# Minibinder designs against a trypanosomatid copper chaperone

The target was a putative cytochrome c oxidase copper chaperone from Trypanosomatidae, or possibly one domain of it.

Target sequence: MGNSASSVGGAVPPQQQDQRQSSKTPSCKICCACPQERRTRDECTLLRNVDECETEIEAFYACLRREGFSAEEVNALKRNTKTM

Starting binder, 93 residues: QRYELRFEDLSPNRLRIRLFGGKPVILELERISPNRAFLYKVTEDFMEPVALIEWEDGRVTLYRNGRERTARTSANPNDPRGLATVAIELLQQ

Backbone model:
């Protein structure tokens, strides 16, 4: 009498839900979105060097994604900011 | 380095500044506390933070890229136009 370990064959869920990581549509232009995270980023980069503010910068971009801006919209903003 | 400033109140805590002299520039001063404000450069698609401004005891300090510049002023600390004028003078140095 032997017991075999069951392998449970699960169906792989076929869905990738959303390329935007959010189902929300932005309620305002990207230039005015995420005011609190923007303020935290700006305070850091003005008082310190931008290289020291990676966490605050990433939190701002994460907020933009939560607000429904696409990766392409966020990347366009990154390009404009870096050319400054 | 001659320039002119024109101001427009956008809200009690937000002053638009149009800087003329060379290429026209739009700035906004946003008060965030009784003695602190951000200065932003405004374009069609975004606002670039250019300075944090602090004032105390007849002095205005401008912070940018981890460095500071300070000037004395007789401007009323409740007058955002006077504050903006000093801040832009410091920025232009």
């Amino acid at each position: 009498m032997g017991n075999s370990a069951s392998s449970v064959g699960g169906a792989v869920p076929p869905q990738q839900q959303d390329q935007r990581q959010s189902s929300k549509t932005p309620s305002c232009k990207i230039c005015c979105a995420c005011p609190q995270e923007r303020r935290t980023r700006d305070e850091c980069t003005l008082l310190r060097n931008v290289d020291e503010c990676e966490t605050e910068i990433e939190a701002f971009y994460a907020c933009l994604r939560r607000e429904g801006f696409s990766a392409e919209e966020v990347n366009a903003l990154k390009r404009n900011t870096k050319t400054m | 380095q001659r320039y002119e400033l024109r101001f427009e109140d956008l809200s009690p805590n937000r002053l638009r500044i149009r800087l003329f002299g060379g290429k026209p520039v739009i700035l906004e001063l946003e008060r965030i506390s009784p003695n602190r404000a951000f200065l932003y450069k405004v374009t069609e698609d975004f606002m670039e933070p250019v300075a944090l401004i602090e004032w105390e005891d007849g002095r205005v300090t401008l912070y940018r890229n981890g460095r500071e510049r300070t000037a004395r002023t007789s401007a009323n600390p409740n007058d955002p136009r006077g504050l903006a004028t000093v801040a832009i003078e410091l920025l232009q140095q």

The site centred on a target helix carrying charged R39, D42 and E43 beside hydrophobic L46 and L47, and extended to the target's C-terminal L77, N80 and M84. The binder met it mainly with β-strands, its R36 forming a salt bridge with target E43. All structures and outcomes here were predicted rather than measured, and real binding may differ.

Each design was made from the best so far, called the reference, and compared with it.

## The charged face of the helix

Design 1 combined I32E, F38H and V50W. Binder I32 had rested against target R39, F38 had covered target R39, D42, E43 and L46, and V50 had grazed that same leucine. With these changes applied, contact with the target was expected to weaken. No reliable pose emerged, so contacts could not explain the loss.

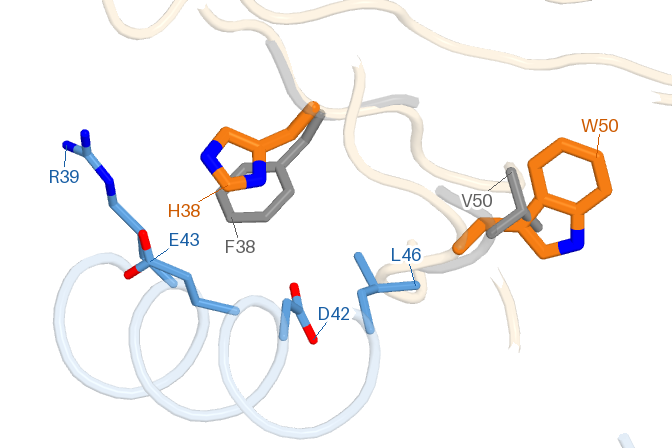
F38H and V50W overlaid on the reference pose by target R39, D42, E43 and L46, with old side chains gray, new ones orange and target residues blue. Throughout, dashed lines are the polar contacts of just the one model drawn; a bond that most other predictions lack is treated as absent in the text.

Design 2 made the single change I32D, at the residue lying against target R39. It strengthened predicted binding and became the reference. Both D32 and binder E30 now formed salt bridges with that arginine. Pairing these charges probably outweighed the packing lost between binder Y40 and target D42, and between binder E48 and target M84.

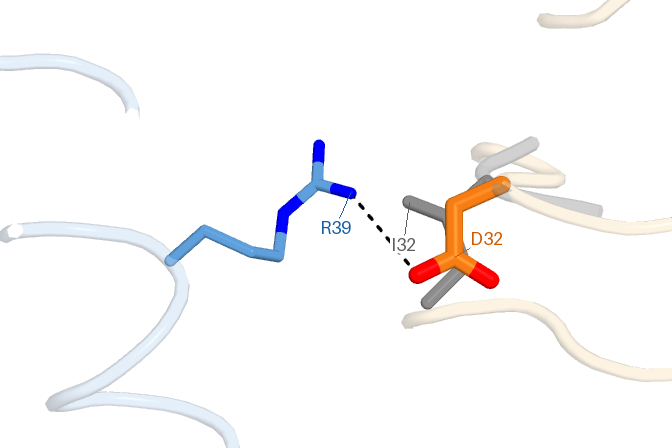
I32D beside target R39.

## Between the helix and the target's C-terminus

Design 3 introduced E48Q, where the glutamate had no lasting target contact. Modelled affinity was essentially conserved, and the change was not kept. Q48 settled against target M84, apparently too small a gain to matter alone.

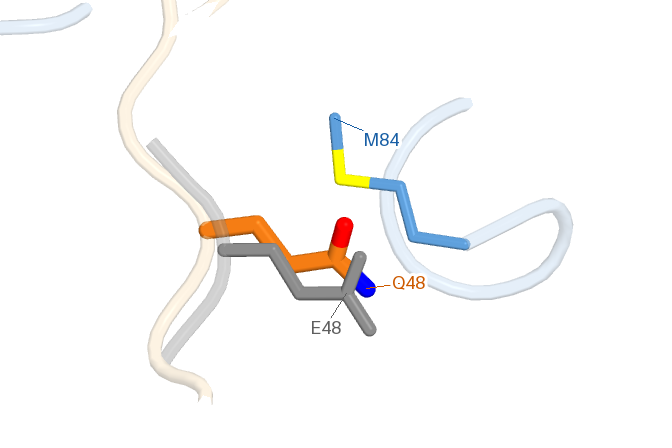
E48Q beside target M84.

Design 4 joined Y40R, F46V and E48Q. Binder Y40 had only skimmed target R39 and D42, F46 had brushed target N80 and T81, and E48 had no stable partner. The set was predicted to benefit binding and became the reference. R40 formed a salt bridge with target D42, while V46 and Q48 met target N80 and M84 respectively. Binder D32 lost its bridge to target R39. The new charge pair was a plausible source of the gain, though this design did not isolate it.

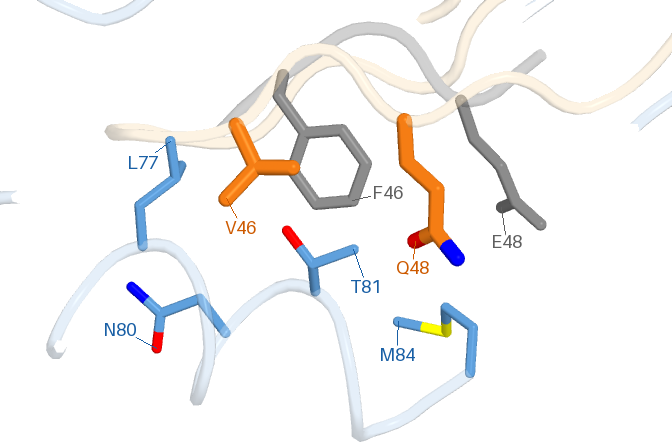
F46V and E48Q with target L77, N80, T81 and M84.

## Around target D42

Design 5 carried F38Y, altering the ring that spanned target R39, D42, E43 and L46. Contact with the target was expected to weaken. Y38 retained only D42 and L46 of those partners, suggesting that the extra hydroxyl fitted poorly and displaced the ring.

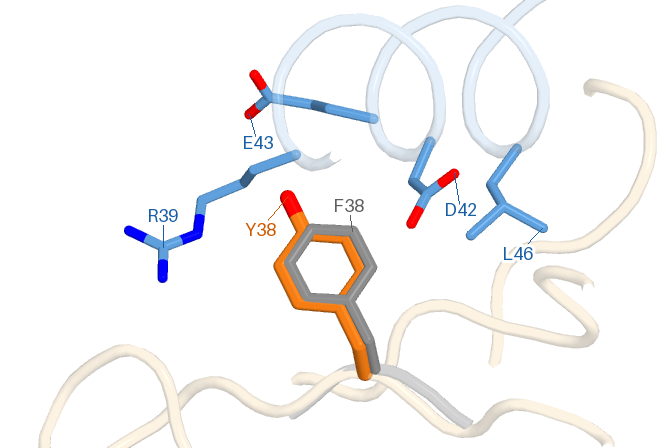
F38Y with target R39, D42, E43 and L46.

Design 6 combined R40K, V46A and N65D. Binder R40 had paired with target D42, V46 had touched target N80, and N65 had shared a backbone hydrogen bond with target L46. The changes greatly weakened predicted binding. K40 hardly reached target D42, A46 had no persistent contact, and D65 only grazed target T45, L46 and R48. Binder E30 also lost its bridge to target R39, so several anchors seemed to loosen together.

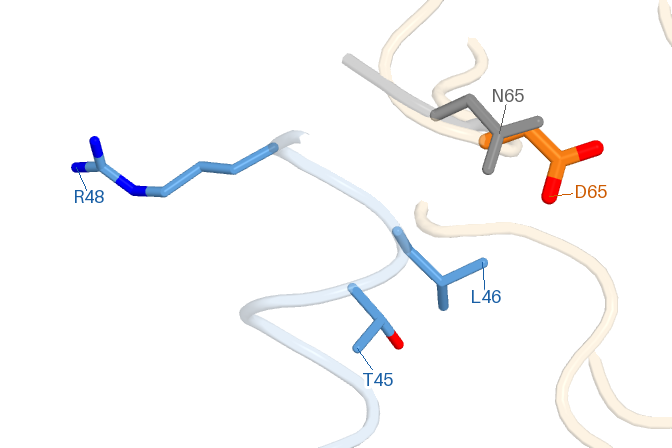
N65D with target T45, L46 and R48.

Design 7 restored tyrosine with R40Y, replacing the salt-bridge partner of target D42. Computed affinity was compromised. Y40 made a hydrogen bond to the aspartate, but a neutral hydroxyl was probably a poorer match for a carboxylate than arginine's charged group.

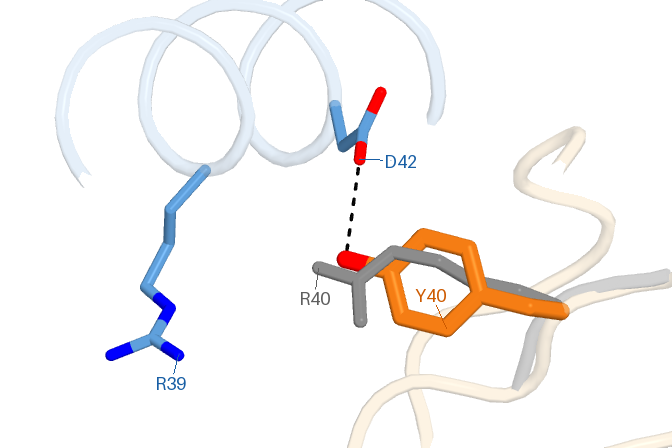
R40Y with target R39 and D42.

Design 8 made R40K alone, again replacing the arginine paired with target D42. It was predicted to be highly detrimental to binding. K40 made only marginal contact with the aspartate, and binder V46 came away from target N80. Positive charge alone appeared insufficient: arginine's longer reach and multiple hydrogen-bond donors probably mattered.

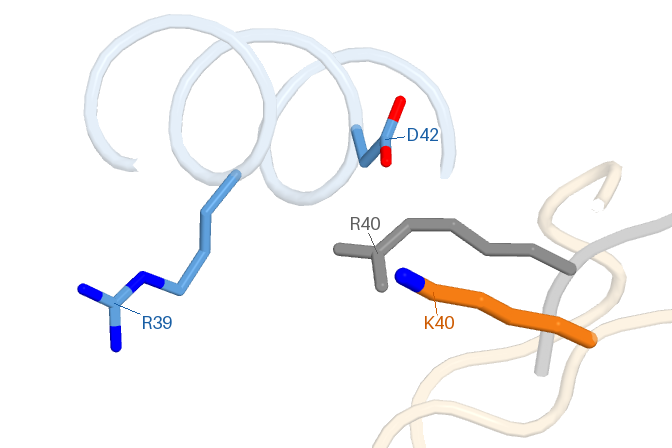
R40K with target R39 and D42.

## The flanks of the site

Design 9 brought together V46S, Y63R and P77L. Binder V46 had lain against target N80 and Y63 against target L47, while P77 had no regular contact. Binding was expected to weaken. S46 only brushed target C31 and L77, R63 kept the leucine contact, and binder L77 remained unengaged. Although binder D32 regained its bridge to target R39, reduced packing at binder position 46 may have contributed to the loss.

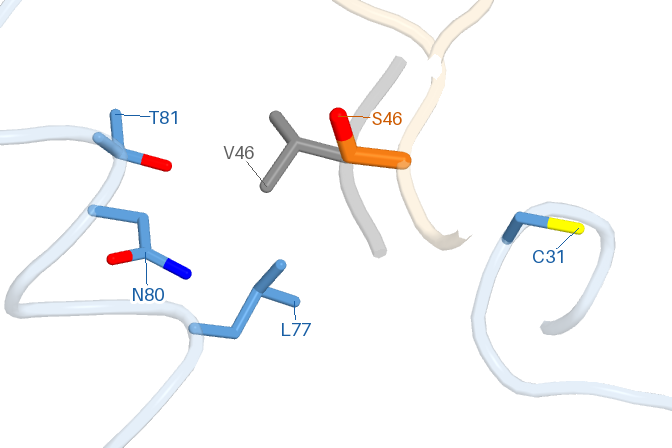
V46S with target C31, L77, N80 and T81.

Design 10 paired Q48Y with N65V. Binder Q48 had touched target M84, and the N65 backbone had bonded to that of target L46. The pair weakened modelled binding. Both interactions survived, and V65 added packing against target R48 and N49, so the contacts did not explain the decline.

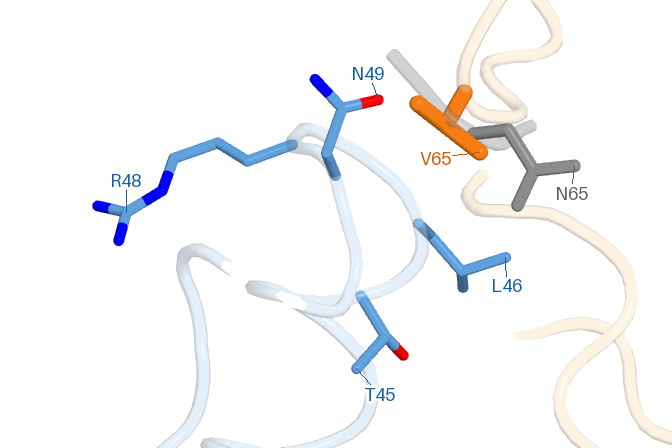
N65V with target T45, L46, R48 and N49.

Design 11 combined D32V, R40Y and Q48F. The old residues had, respectively, grazed target R39, bridged to target D42 and rested on target M84. Predicted affinity was severely compromised. V32 packed against target R39, Y40 hydrogen-bonded to target D42, and F48 spread over target N80, T81 and M84. The added packing apparently could not replace the salt bridge, although R40Y alone had cost less than this combination.

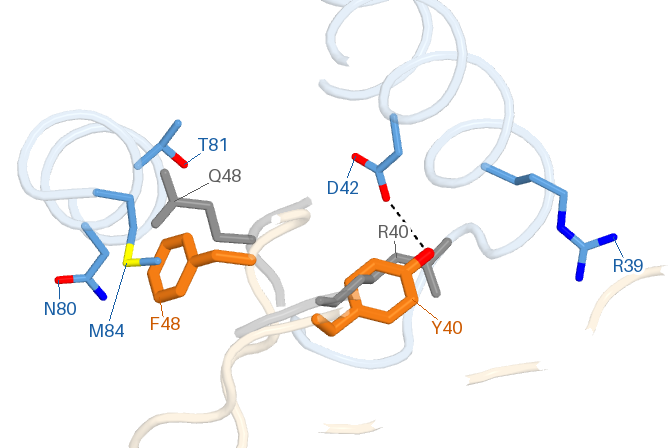
Q48F and R40Y with target R39, D42, N80, T81 and M84.

## Around the target's leucine pair

Design 12 introduced F38V, R40W and L52F. Binder F38 had covered the target helix from R39 to L46, R40 had paired with target D42, and L52 had met target L46 and L47. The set was predicted to be very detrimental to binding, and the binder could not be placed with confidence. Reshaping the central packing while removing a salt bridge was a possible cause.

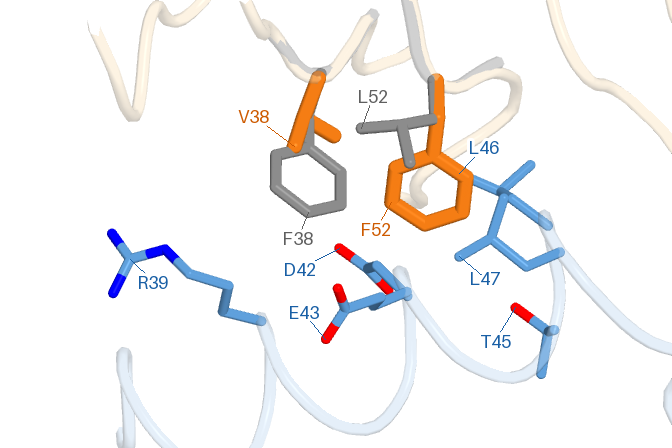
F38V and L52F overlaid on the reference pose by target R39, D42, E43, T45, L46 and L47.

Design 13 combined P49R, L52F and G66L. Binder P49 had sat against target D42 and L46, L52 against both target leucines, and G66 had made a backbone hydrogen bond to target L46. Contact with the target was expected to weaken sharply. No dependable pose resulted. Three larger side chains may have crowded a close fit, but none could be blamed individually.

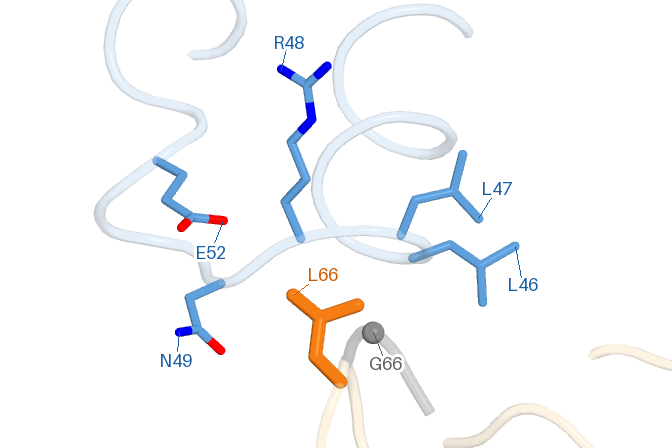
G66L with target L46, L47, R48, N49 and E52.

Design 14 paired D45E with Y63E. Binder D45 had lightly touched target I30, C31, L77 and N80, and Y63 had leaned on target L47. The pair greatly weakened predicted binding. Both new residues kept the same contacts, leaving the drop unexplained, though an acid at position 63 might suit the target's leucine poorly.

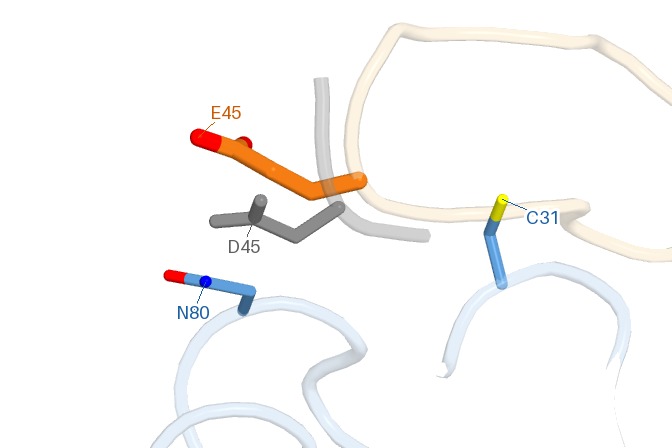
D45E with target C31 and N80.

Design 15 made Y63K, replacing the ring against target L47. Computed affinity was about conserved, and the reference stayed. K63 still lay against that leucine, although binder F38 and L52 lost their packing with target L46. Lysine's hydrocarbon stem could plausibly stand in for the ring.

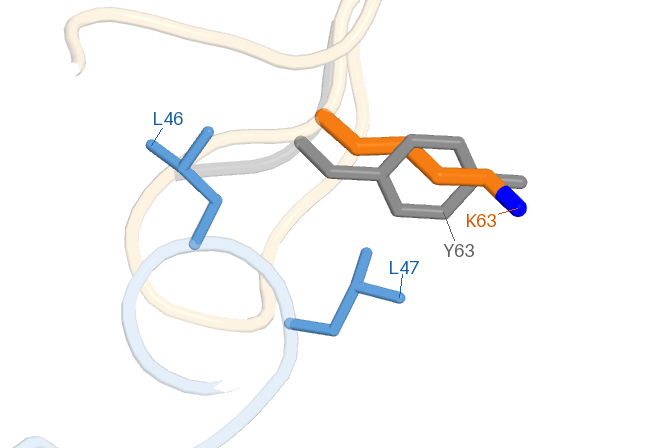
Y63K with target L46 and L47.

Design 16 joined E30K, L52M and N65Y. Binder E30 had bridged to target R39, L52 had touched target L46 and L47, and N65 had bonded to the target L46 backbone. The changes were predicted to be strongly detrimental to binding, and the pose was uncertain. Repulsion between K30 and target R39 was a reasonable suspect, but could not be separated from the other changes.

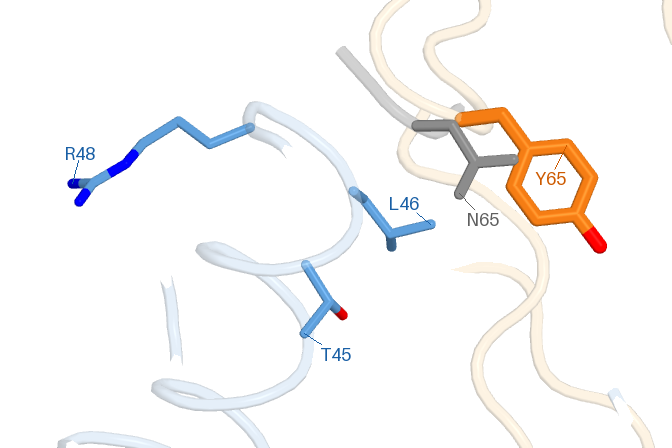
N65Y overlaid on the reference pose by target T45, L46 and R48.

## The rim and outlying positions

Design 17 carried R18H and T43E, at two binder positions without sustained target contact. Binding was expected to strengthen, and this became the reference. Neither new residue engaged the target steadily, so the contacts offered no explanation. Both changes made the binder's net charge more negative, which might suit basic parts of the target.

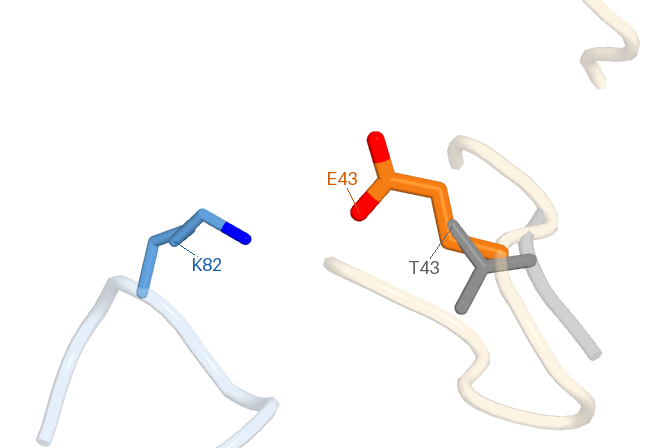
T43E with target K82.

Design 18 combined D32V, K41A and P80L. In the new reference, binder D32 rested against target R39, while K41 and P80 had no consistent partners. The set left predicted binding about unchanged and was not kept. V32 preserved the arginine contact and the other two stayed unengaged, consistent with a little-altered interface.

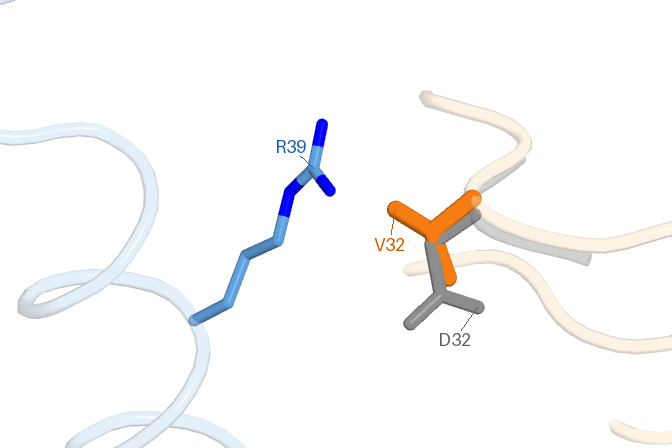
D32V beside target R39.

Design 19 combined D32V with E44G and A75H. Binder D32 had lain against target R39, E44 had grazed target N80, and A75 had no lasting contact. Modelled affinity was improved, and all three were kept. V32 packed against target R39, G44 and H75 made no steady contact, and binder D45 now met target I30. Glycine may have let its loop adjust, but no design isolated that change.

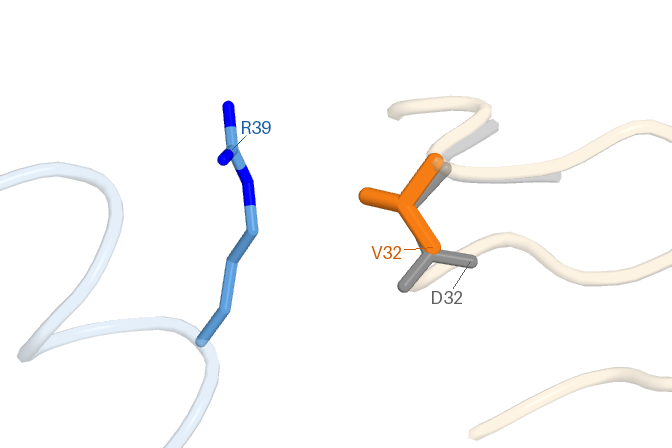
D32V with target R39.

## The interface as a whole

Design 19 was the best overall, with predicted binding far better than at the start. It carried R18H, I32V, Y40R, T43E, E44G, F46V, E48Q and A75H, and its interface was modelled with confidence.

Final binder: QRYELRFEDLSPNRLRIHLFGGKPVILELERVSPNRAFLRKVEGDVMQPVALIEWEDGRVTLYRNGRERTARTSHNPNDPRGLATVAIELLQQ

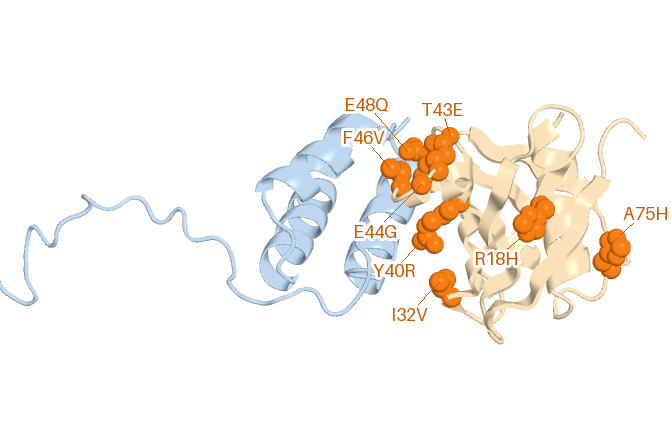
The final complex, with the target pale blue, the binder pale orange and side chains that differ from the start as orange spheres.

The predictions favored a binder that answered each of three charges on the target helix: E30 for target R39, R36 for target E43, and R40 for target D42. Arginine at 40 had the clearest support, since tyrosine and especially lysine fared worse as single changes. R36 was never varied. Binder position 32 gained from aspartate early on, but accepted valine in later combinations.

Beside these charges, the favored binder packed F38 across the helix, set P49 and L52 against the target's leucine patch, and bonded the G66 backbone to that of target L46. Its position 63 accepted tyrosine or lysine against target L47. At the edge, binder V46 met target L77, N80 and T81, Q48 hydrogen-bonded to the target K82 backbone, and D45 and M47 touched target I30 and C31 respectively.

The predictions argued against replacing binder R40 or adding a hydroxyl to F38. Less certainly, because the changes came in groups, they disfavored a positive charge at binder position 30, an acid at 63, alanine or serine at 46, aromatics at 48, and extra bulk at 49, 52 or 66.